Substitutions in an antibody Fv against the HigA antidote protein

The starting design is an antibody Fv that sits across the N-terminal strand and adjoining helical surface of a bacterial HigA family addiction module antidote protein.

Target: MAQQTKAKLDFIHPGEILALDFLEPMKITAYQLSKSIGIQQTRISEVIADKRGITADTALRLSRYFGNSAQFWMNLQVQYDLRIAQEKNADVYAQISTVSVA

Starting design: VH: EVQLVQSGAEVKKPGESLKISCKGSGYTSPFDVVGWVRQMPGKGLEWMGDINLMRSVITYSEKFKVQVTISADKSISTAYLQWSSLKASDTAMYYCARTTRSYSGGGLTVSFYWGQGTLVTVSS VL: DIVMTQTPLSLSVTPGQPASISCRSSQSLLSSNSKPRLHWYLQKPGQSPQLLIYKLSIRLSGVPDRFSGSGSGTDFTLKISRVEAEDVGVYYCSQDLNGKITFGQGTKVEIK

Co-folded model of the target and the binder:
């Protein structure tokens, strides 16, 4: 009987998803990816290292290559950006009053 | 869920060939990787290599690269470990381990499965 | 290959007492985008190995919170806050940096 064990990861930069969950298990190098989608290897390395976000252009290229949606990549980036902003500026946002609707 | 079932124990003589299997239940995804781990009697764990089931791309440990062949048949969700000529020093327990990934609910789940082991005994 | 060195190789613990296992890598296990690529396994007597801790400190589902992992780029520790009879077995650290895996020698944990 296989004893299944799972690890859940909630707060992940899109570059980490790209590296650990696409490139590594598919055994694709960053160099192979860069050649296949027409983006400089340094840009891909920066995305993987969490130094650069995924733009719409990059998301469209990744979706073509991996066969998933560009929205998948953009949603990861949005979730990350919102979480970072909330961690940094929670007090700022909490002070904003909701507009009154009469 | 995925269950990993390995082929049964083997008793072999030096020089014979052998192919053991590791079959998963359930769907095979592009993320599924199956690795092979050797454990010699009374010894620790040694990673031998792994294979992506869908792409059949293999990474070998340098120690085992010329000693074994790793392969897969994705249509039956099965990975294989193969020797062309067994030696007495190949006597060991051989485990397969499968890693897969799923994305749902806005998160990532990484799942880890181990086979029950295949005991290979090579003696004259 | 990255060499993983565990200490001690054997540990005998009174039930209910803490245990600590060290693992040292021959080079940094930090990746540019993640926690250290350091994992902990337990092999109970007569069983297949099972993963306990993924990427330094992430406990797998069903692993009790008495297990915790910590450390830095080359020096890592698995702690068991209160050892129970079910914790008996051999503990291995491992690394998977750069797509190749190596294991420590193992630490056998027994109950006094």
């Amino acid at each position: 009987m296989a004893q299944q064990t799972k690890a859940k990861l909630d707060f992940i930069h899109p570059g980490e998803i790209l590296a650990l969950d696409f490139l590594e298990p598919m055994k694709i190098t960053a160099y192979q990816l860069s050649k296949s989608i027409g983006i400089q290897q340094t840009r891909i390395s920066e995305v993987i290292a969490d130094k650069r976000g995924i733009t719409a252009d990059t998301a469209l290229r990744l979706s073509r290559y991996f066969g998933n949606s560009a929205q998948f990549w953009m949603n990861l980036q949005v979730q990350y950006d919102l979480r970072i902003a909330q961690e940094k500026n929670a007090d700022v946002y909490a002070q904003i009053s909701t507009v009154s609707v009469a | 869920e995925v269950q990993l079932v390995q082929s049964g124990a083997e008793v072999k003589k030096p020089g014979e060939s052998l192919k053991i299997s590791c079959k998963g239940s359930g769907y095979t995804s592009p993320f599924d990787v199956v690795g092979w781990v050797r454990q010699m009697p009374g010894k620790g764990l040694e990673w031998m290599g792994d294979i992506n089931l869908m792409r059949s791309v293999i990474t070998y440990s340098e120690k085992f690269k010329v000693q074994v062949t790793i392969s897969a048949d994705k249509s039956i969700s099965t990975a294989y470990l193969q020797w062309s000529s067994l030696k007495a020093s190949d006597t060991a327990m051989y485990y397969c381990a499968r890693t897969t990934r799923s994305y749902s609910g806005g998160g990532l789940t990484v799942s880890f499965y181990w086979g029950q082991g295949t005991l290979v005994t090579v003696s004259s | 290959d990255i060499v993983m060195t565990q200490t001690p190789l054997s540990l005998s613990v009174t039930p209910g007492q803490p245990a600590s296992i060290s693992c040292r890598s021959s080079q940094s296990l930090l990746s540019s985008n993640s926690k250290p690529r350091l994992h902990w396994y337990l092999q109970k007597p007569g069983q297949s190995p099972q993963l306990l801790i993924y990427k330094l400190s992430i406990r797998l589902s069903g692993v009790p919170d008495r297990f915790s992992g910590s450390g830095s780029g080359t020096d890592f520790t698995l702690k068991i806050s209160r050892v129970e009879a079910e914790d008996v077995g051999v503990y291995y650290c491992s690394q998977d940096l750069n797509g190749k895996i190596t294991f420590g020698q193992g630490t056998k944990v027994e109950i006094k």

Numbering is sequential along each chain, with antibody residues marked heavy or light. Heavy L108, V110 and F112, in CDR-H3, pair backbone to backbone with target L9, A7 and T5. Heavy Y103 lies against target I17, D21, F22 and F72. Salt bridges join heavy R101 to target D21, heavy D50 to target K27, light R37 to target E24 and light K55 to target E16. All structures, and all verdicts on whether binding improves, come from computation rather than measurement. Each round is compared with the parent, the best design up to that point.

Round 1 makes heavy F112->S, a large predicted loss. The phenylalanine's backbone hydrogen-bonds to target T5, and the variant cannot be placed reliably on the target. Serine could make the same bond, so that contact does not explain the loss; the ring may support the loop's shape.

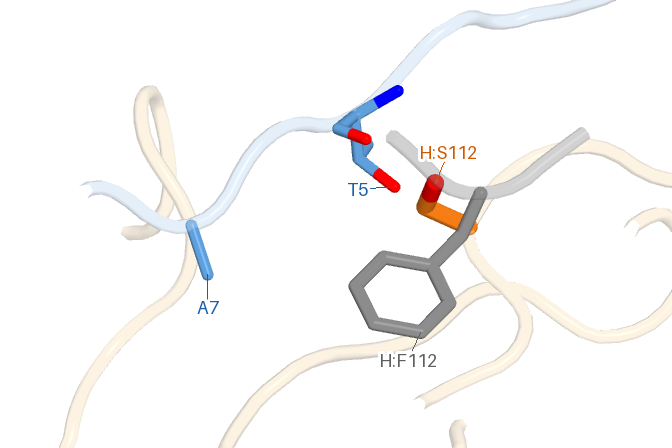
Heavy F112->S overlaid on the parent's pose near target T5 and A7, with the old side chain gray, the new one orange and target residues blue. Throughout, dashed lines are the polar contacts of just the one model drawn; the text follows the consensus of the predictions, so the two can differ.

Heavy V110->Y, in round 2, ranks lower. The valine pairs with target A7 through its backbone, while the tyrosine variant has no dependable pose. A bulky ring may be hard to fit beside the paired strands.

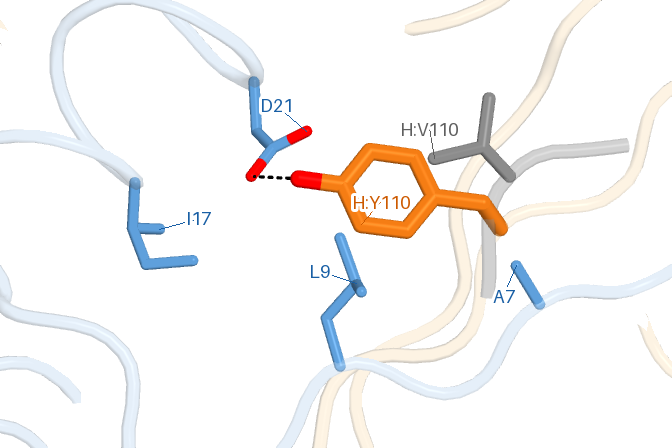
Heavy V110->Y with target A7, L9, I17 and D21.

In round 3, heavy G106->N is computed to be favorable. This CDR-H3 position goes from grazing target Q79 to grazing F11. Elsewhere, heavy R55 gains a hydrogen bond to the backbone of target K27, and light Y54 loses contact with target A7. The faint local contacts offer no clear cause. The variant becomes the parent.

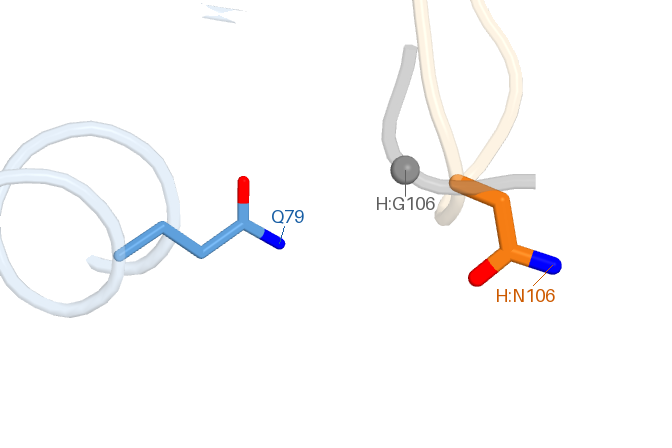
Heavy G106->N with target Q79.

Round 4, heavy R101->H, is predicted to destabilize the complex greatly. The arginine rests against target D21 and P25 and forms a salt bridge with D21. Histidine, shorter and mostly neutral, probably cannot replace that bridge, and no reliable binding mode emerges.

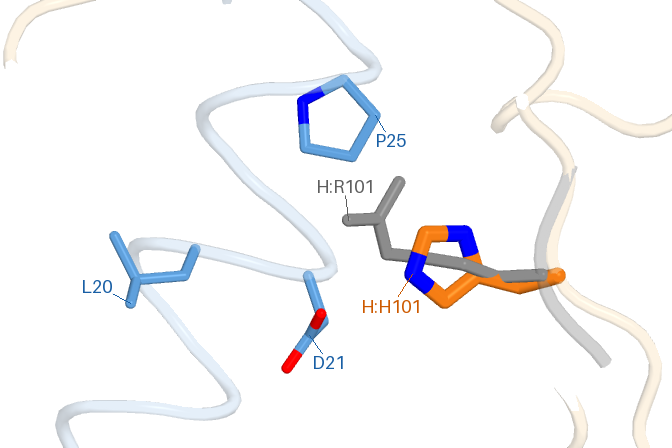
Heavy R101->H overlaid on the parent's pose, with target L20, D21 and P25.

Round 5 combines heavy T109->I, light S31->Y and light S61->F, and ranks lower. In the parent, heavy T109 lies against target K6, light S61 shares a backbone hydrogen bond with that lysine, and light S31 brushes target L20. The variant's placement is uncertain. Larger, less polar side chains may crowd these sites, but none can be blamed individually.

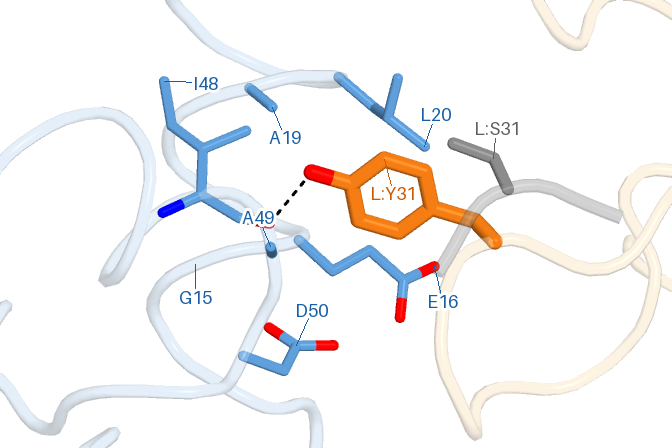
Light S31->Y with target residues including E16, L20, I48 and A49.

Light N33->D is computed to be unfavorable in round 6. In CDR-L1, the asparagine's backbone hydrogen-bonds to target H13. The aspartate instead sits close to target D50, which suggests repulsion between the negative charges. Heavy R55 also loses its bond to the backbone of target K27.

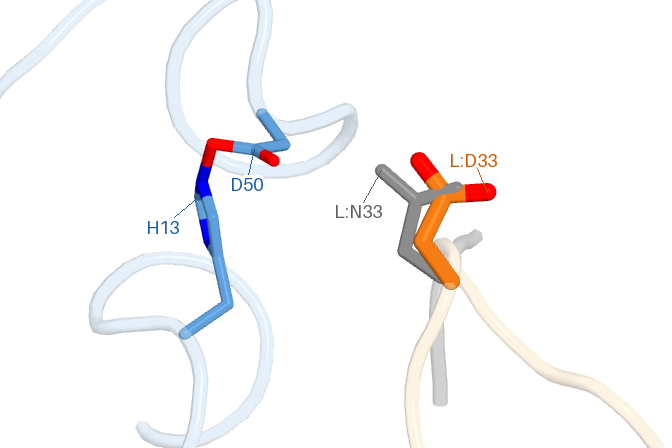
Light N33->D with target H13 and D50.

Round 7 brings heavy T59->W, V110->M and Y113->H, together a predicted loss. Heavy W59 trades a hydrogen bond to target K27 for packing against it, and heavy R55 loses its bond to that residue's backbone. Heavy M110 keeps the parent's contacts with target A7 and L9, while heavy H113 meets target T5 in place of Q4. Weaker hydrogen bonding around target K27 is a plausible cause, though the substitutions are not separated.

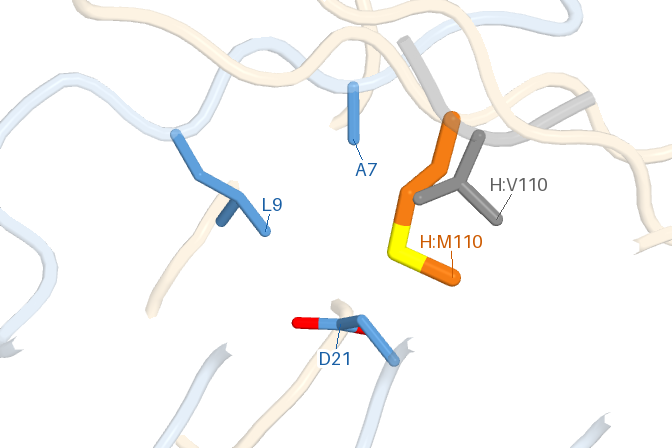
Heavy V110->M with target A7, L9 and D21.

With heavy Y103->N, round 8 ranks far lower. In this parent the tyrosine contacts target F22 and F72 and hydrogen-bonds to the backbone of D21. The variant finds no convincing pose, probably because a small polar amide cannot cover that aromatic surface.

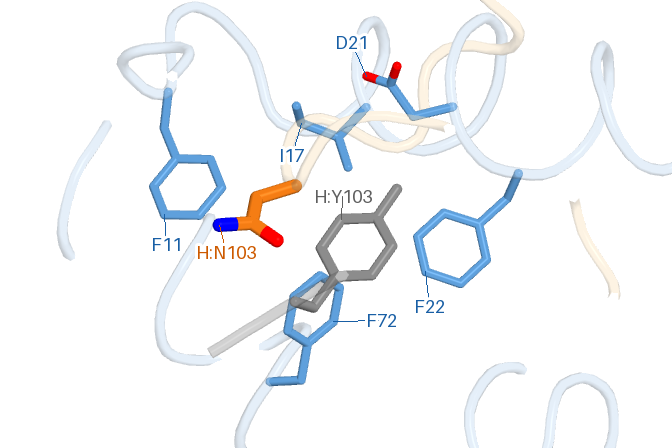
Heavy Y103->N overlaid on the parent's pose, with target F11, I17, D21, F22 and F72.

Round 9 joins heavy P30->I, heavy R101->F and light S34->N, and is computed to be strongly unfavorable. In the parent, heavy P30 skims target M26 and light S34 rests on target E16. The variant is not docked with confidence. Removing the heavy R101 bridge to target D21 would fit round 4, although the other substitutions may contribute.

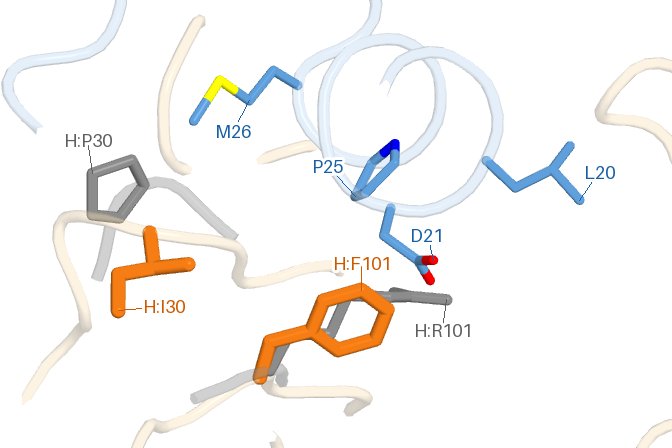
Heavy R101->F and P30->I overlaid on the parent's pose, with target L20, D21, P25 and M26.

In round 10, heavy D50->E, R101->F and G105->V give a large predicted loss. Heavy G105 has no consistent target contact, and heavy E50 keeps the charge that pairs with target K27 but lengthens its reach. Again the pose is unresolved. Every variant lacking heavy R101 ranks far lower, which points to its charge as important opposite target D21.

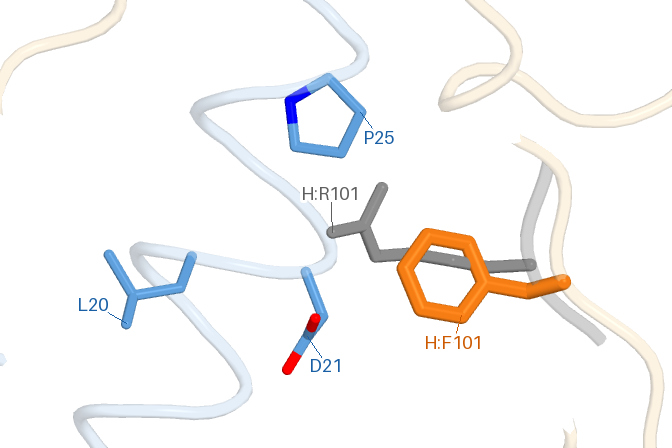
Heavy R101->F overlaid on the parent's pose, with target L20, D21 and P25.

Heavy F112->E, in round 11, is predicted to destabilize the complex severely. The parent's backbone pairing with target T5 gives way to an uncertain pose. As with serine, the contacts leave this unexplained, but both results suggest a structural role for the hydrophobic ring.

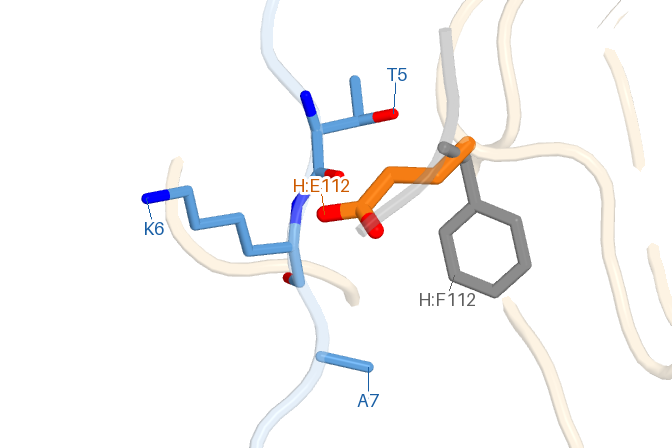
Heavy F112->E overlaid on the parent's pose, with target T5, K6 and A7.

Round 12 combines heavy I58->A, heavy G107->T and light N33->P, and ranks higher. Heavy position 58 stays at the fringe of target K27. Heavy T107 lies against target K8, where the glycine only brushes F11. Light P33 exchanges a backbone hydrogen bond to target H13 for packing against it, and heavy V110 loses contact with target L9. New packing or stiffer loops may account for the predicted gain, but the credit cannot be divided. All three substitutions pass into the new parent.

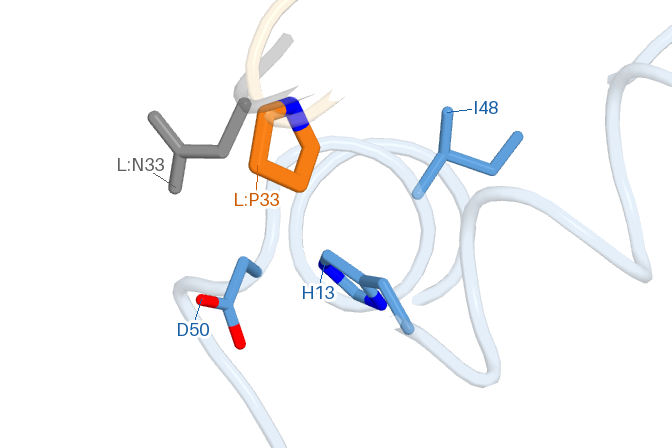
Light N33->P with target H13, I48 and D50.

Round 13 makes heavy V33->S, which is computed to be unfavorable. The CDR-H1 valine sits against target P25, whereas serine holds no lasting contact. Heavy N52 picks up contact with target M26, apparently too little to replace that small hydrophobic fit.

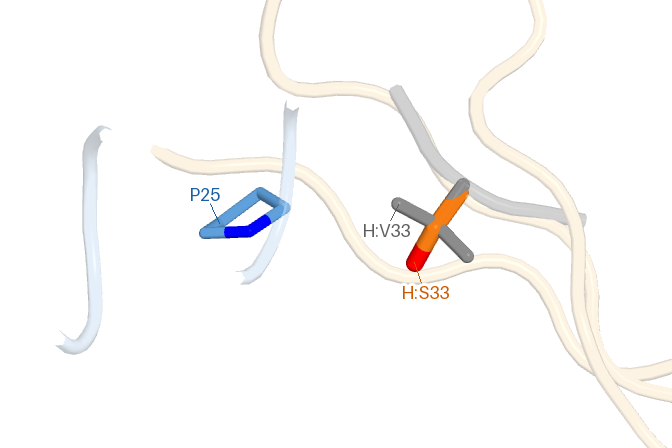
Heavy V33->S with target P25.

Heavy S111->W, light R37->Y and light S61->Y rank far lower in round 14. In the parent, heavy S111 just reaches target T5 and K6, light R37 forms a salt bridge with target E24, and light S61 pairs with the backbone of target K6. No trustworthy pose remains. The lost charge, the added bulk along the strand, or both could be responsible.

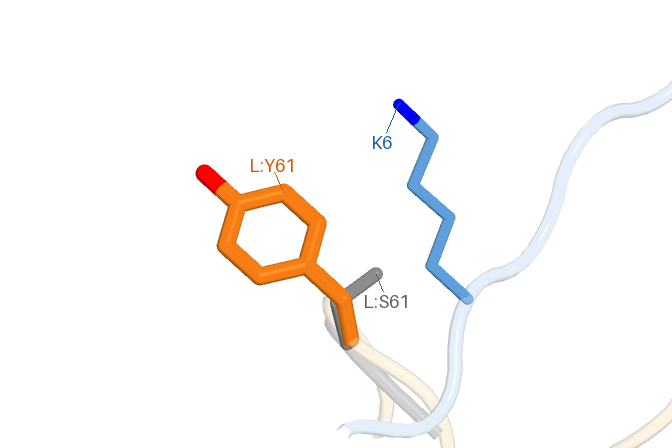
Light S61->Y overlaid on the parent's pose, with target K6.

Round 15 makes heavy Y103->F, a large predicted gain. The ring keeps its contacts with target I17, F22 and F72 and adds L9. The pose shifts: heavy R101 gains a hydrogen bond to the backbone of target L20, heavy N106 bonds to the backbone of target L9 and to D10, and light I58 leaves target L9. Read with round 8, this suggests that the hydrophobic patch needs the ring and accepts it better without a hydroxyl. The substitution is kept.

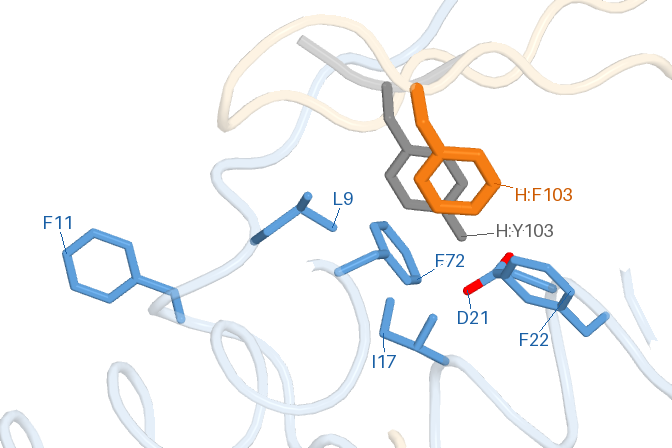
Heavy Y103->F with target L9, F11, I17, D21, F22 and F72.

This variant is the best of the series, carrying heavy I58->A, Y103->F, G106->N and G107->T with light N33->P. It ranks far higher than the start, and its interface is predicted with confidence.

Final design: VH: EVQLVQSGAEVKKPGESLKISCKGSGYTSPFDVVGWVRQMPGKGLEWMGDINLMRSVATYSEKFKVQVTISADKSISTAYLQWSSLKASDTAMYYCARTTRSFSGNTLTVSFYWGQGTLVTVSS VL: DIVMTQTPLSLSVTPGQPASISCRSSQSLLSSPSKPRLHWYLQKPGQSPQLLIYKLSIRLSGVPDRFSGSGSGTDFTLKISRVEAEDVGVYYCSQDLNGKITFGQGTKVEIK

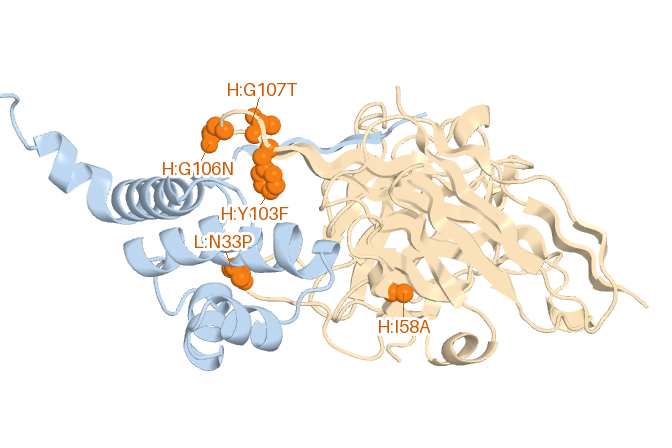
The whole final complex, with the target pale blue, the binder pale orange and side chains that differ from the start as orange spheres.

The predictions favor a binder that pairs CDR-H3 with the target's N-terminal strand. In the final model, heavy N106, L108, V110 and F112 pair with target L9, A7, T5 and Q3, two residues along from the starting register. Side chains still matter along this backbone pairing: heavy 112 favors phenylalanine over serine or glutamate, and heavy 110 favors valine over tyrosine.

On the helical surface, the models favor phenylalanine at heavy 103 for the patch around target F22 and F72, arginine at heavy 101 for target D21, and a small hydrophobic residue at heavy 33 for target P25. They disfavor a negative charge at light 33, near target D50. On weaker evidence, drawn from combined substitutions, they also favor keeping heavy D50 and T59 beside target K27, keeping light R37 opposite target E24, and avoiding large aromatics at heavy 111 and light 61.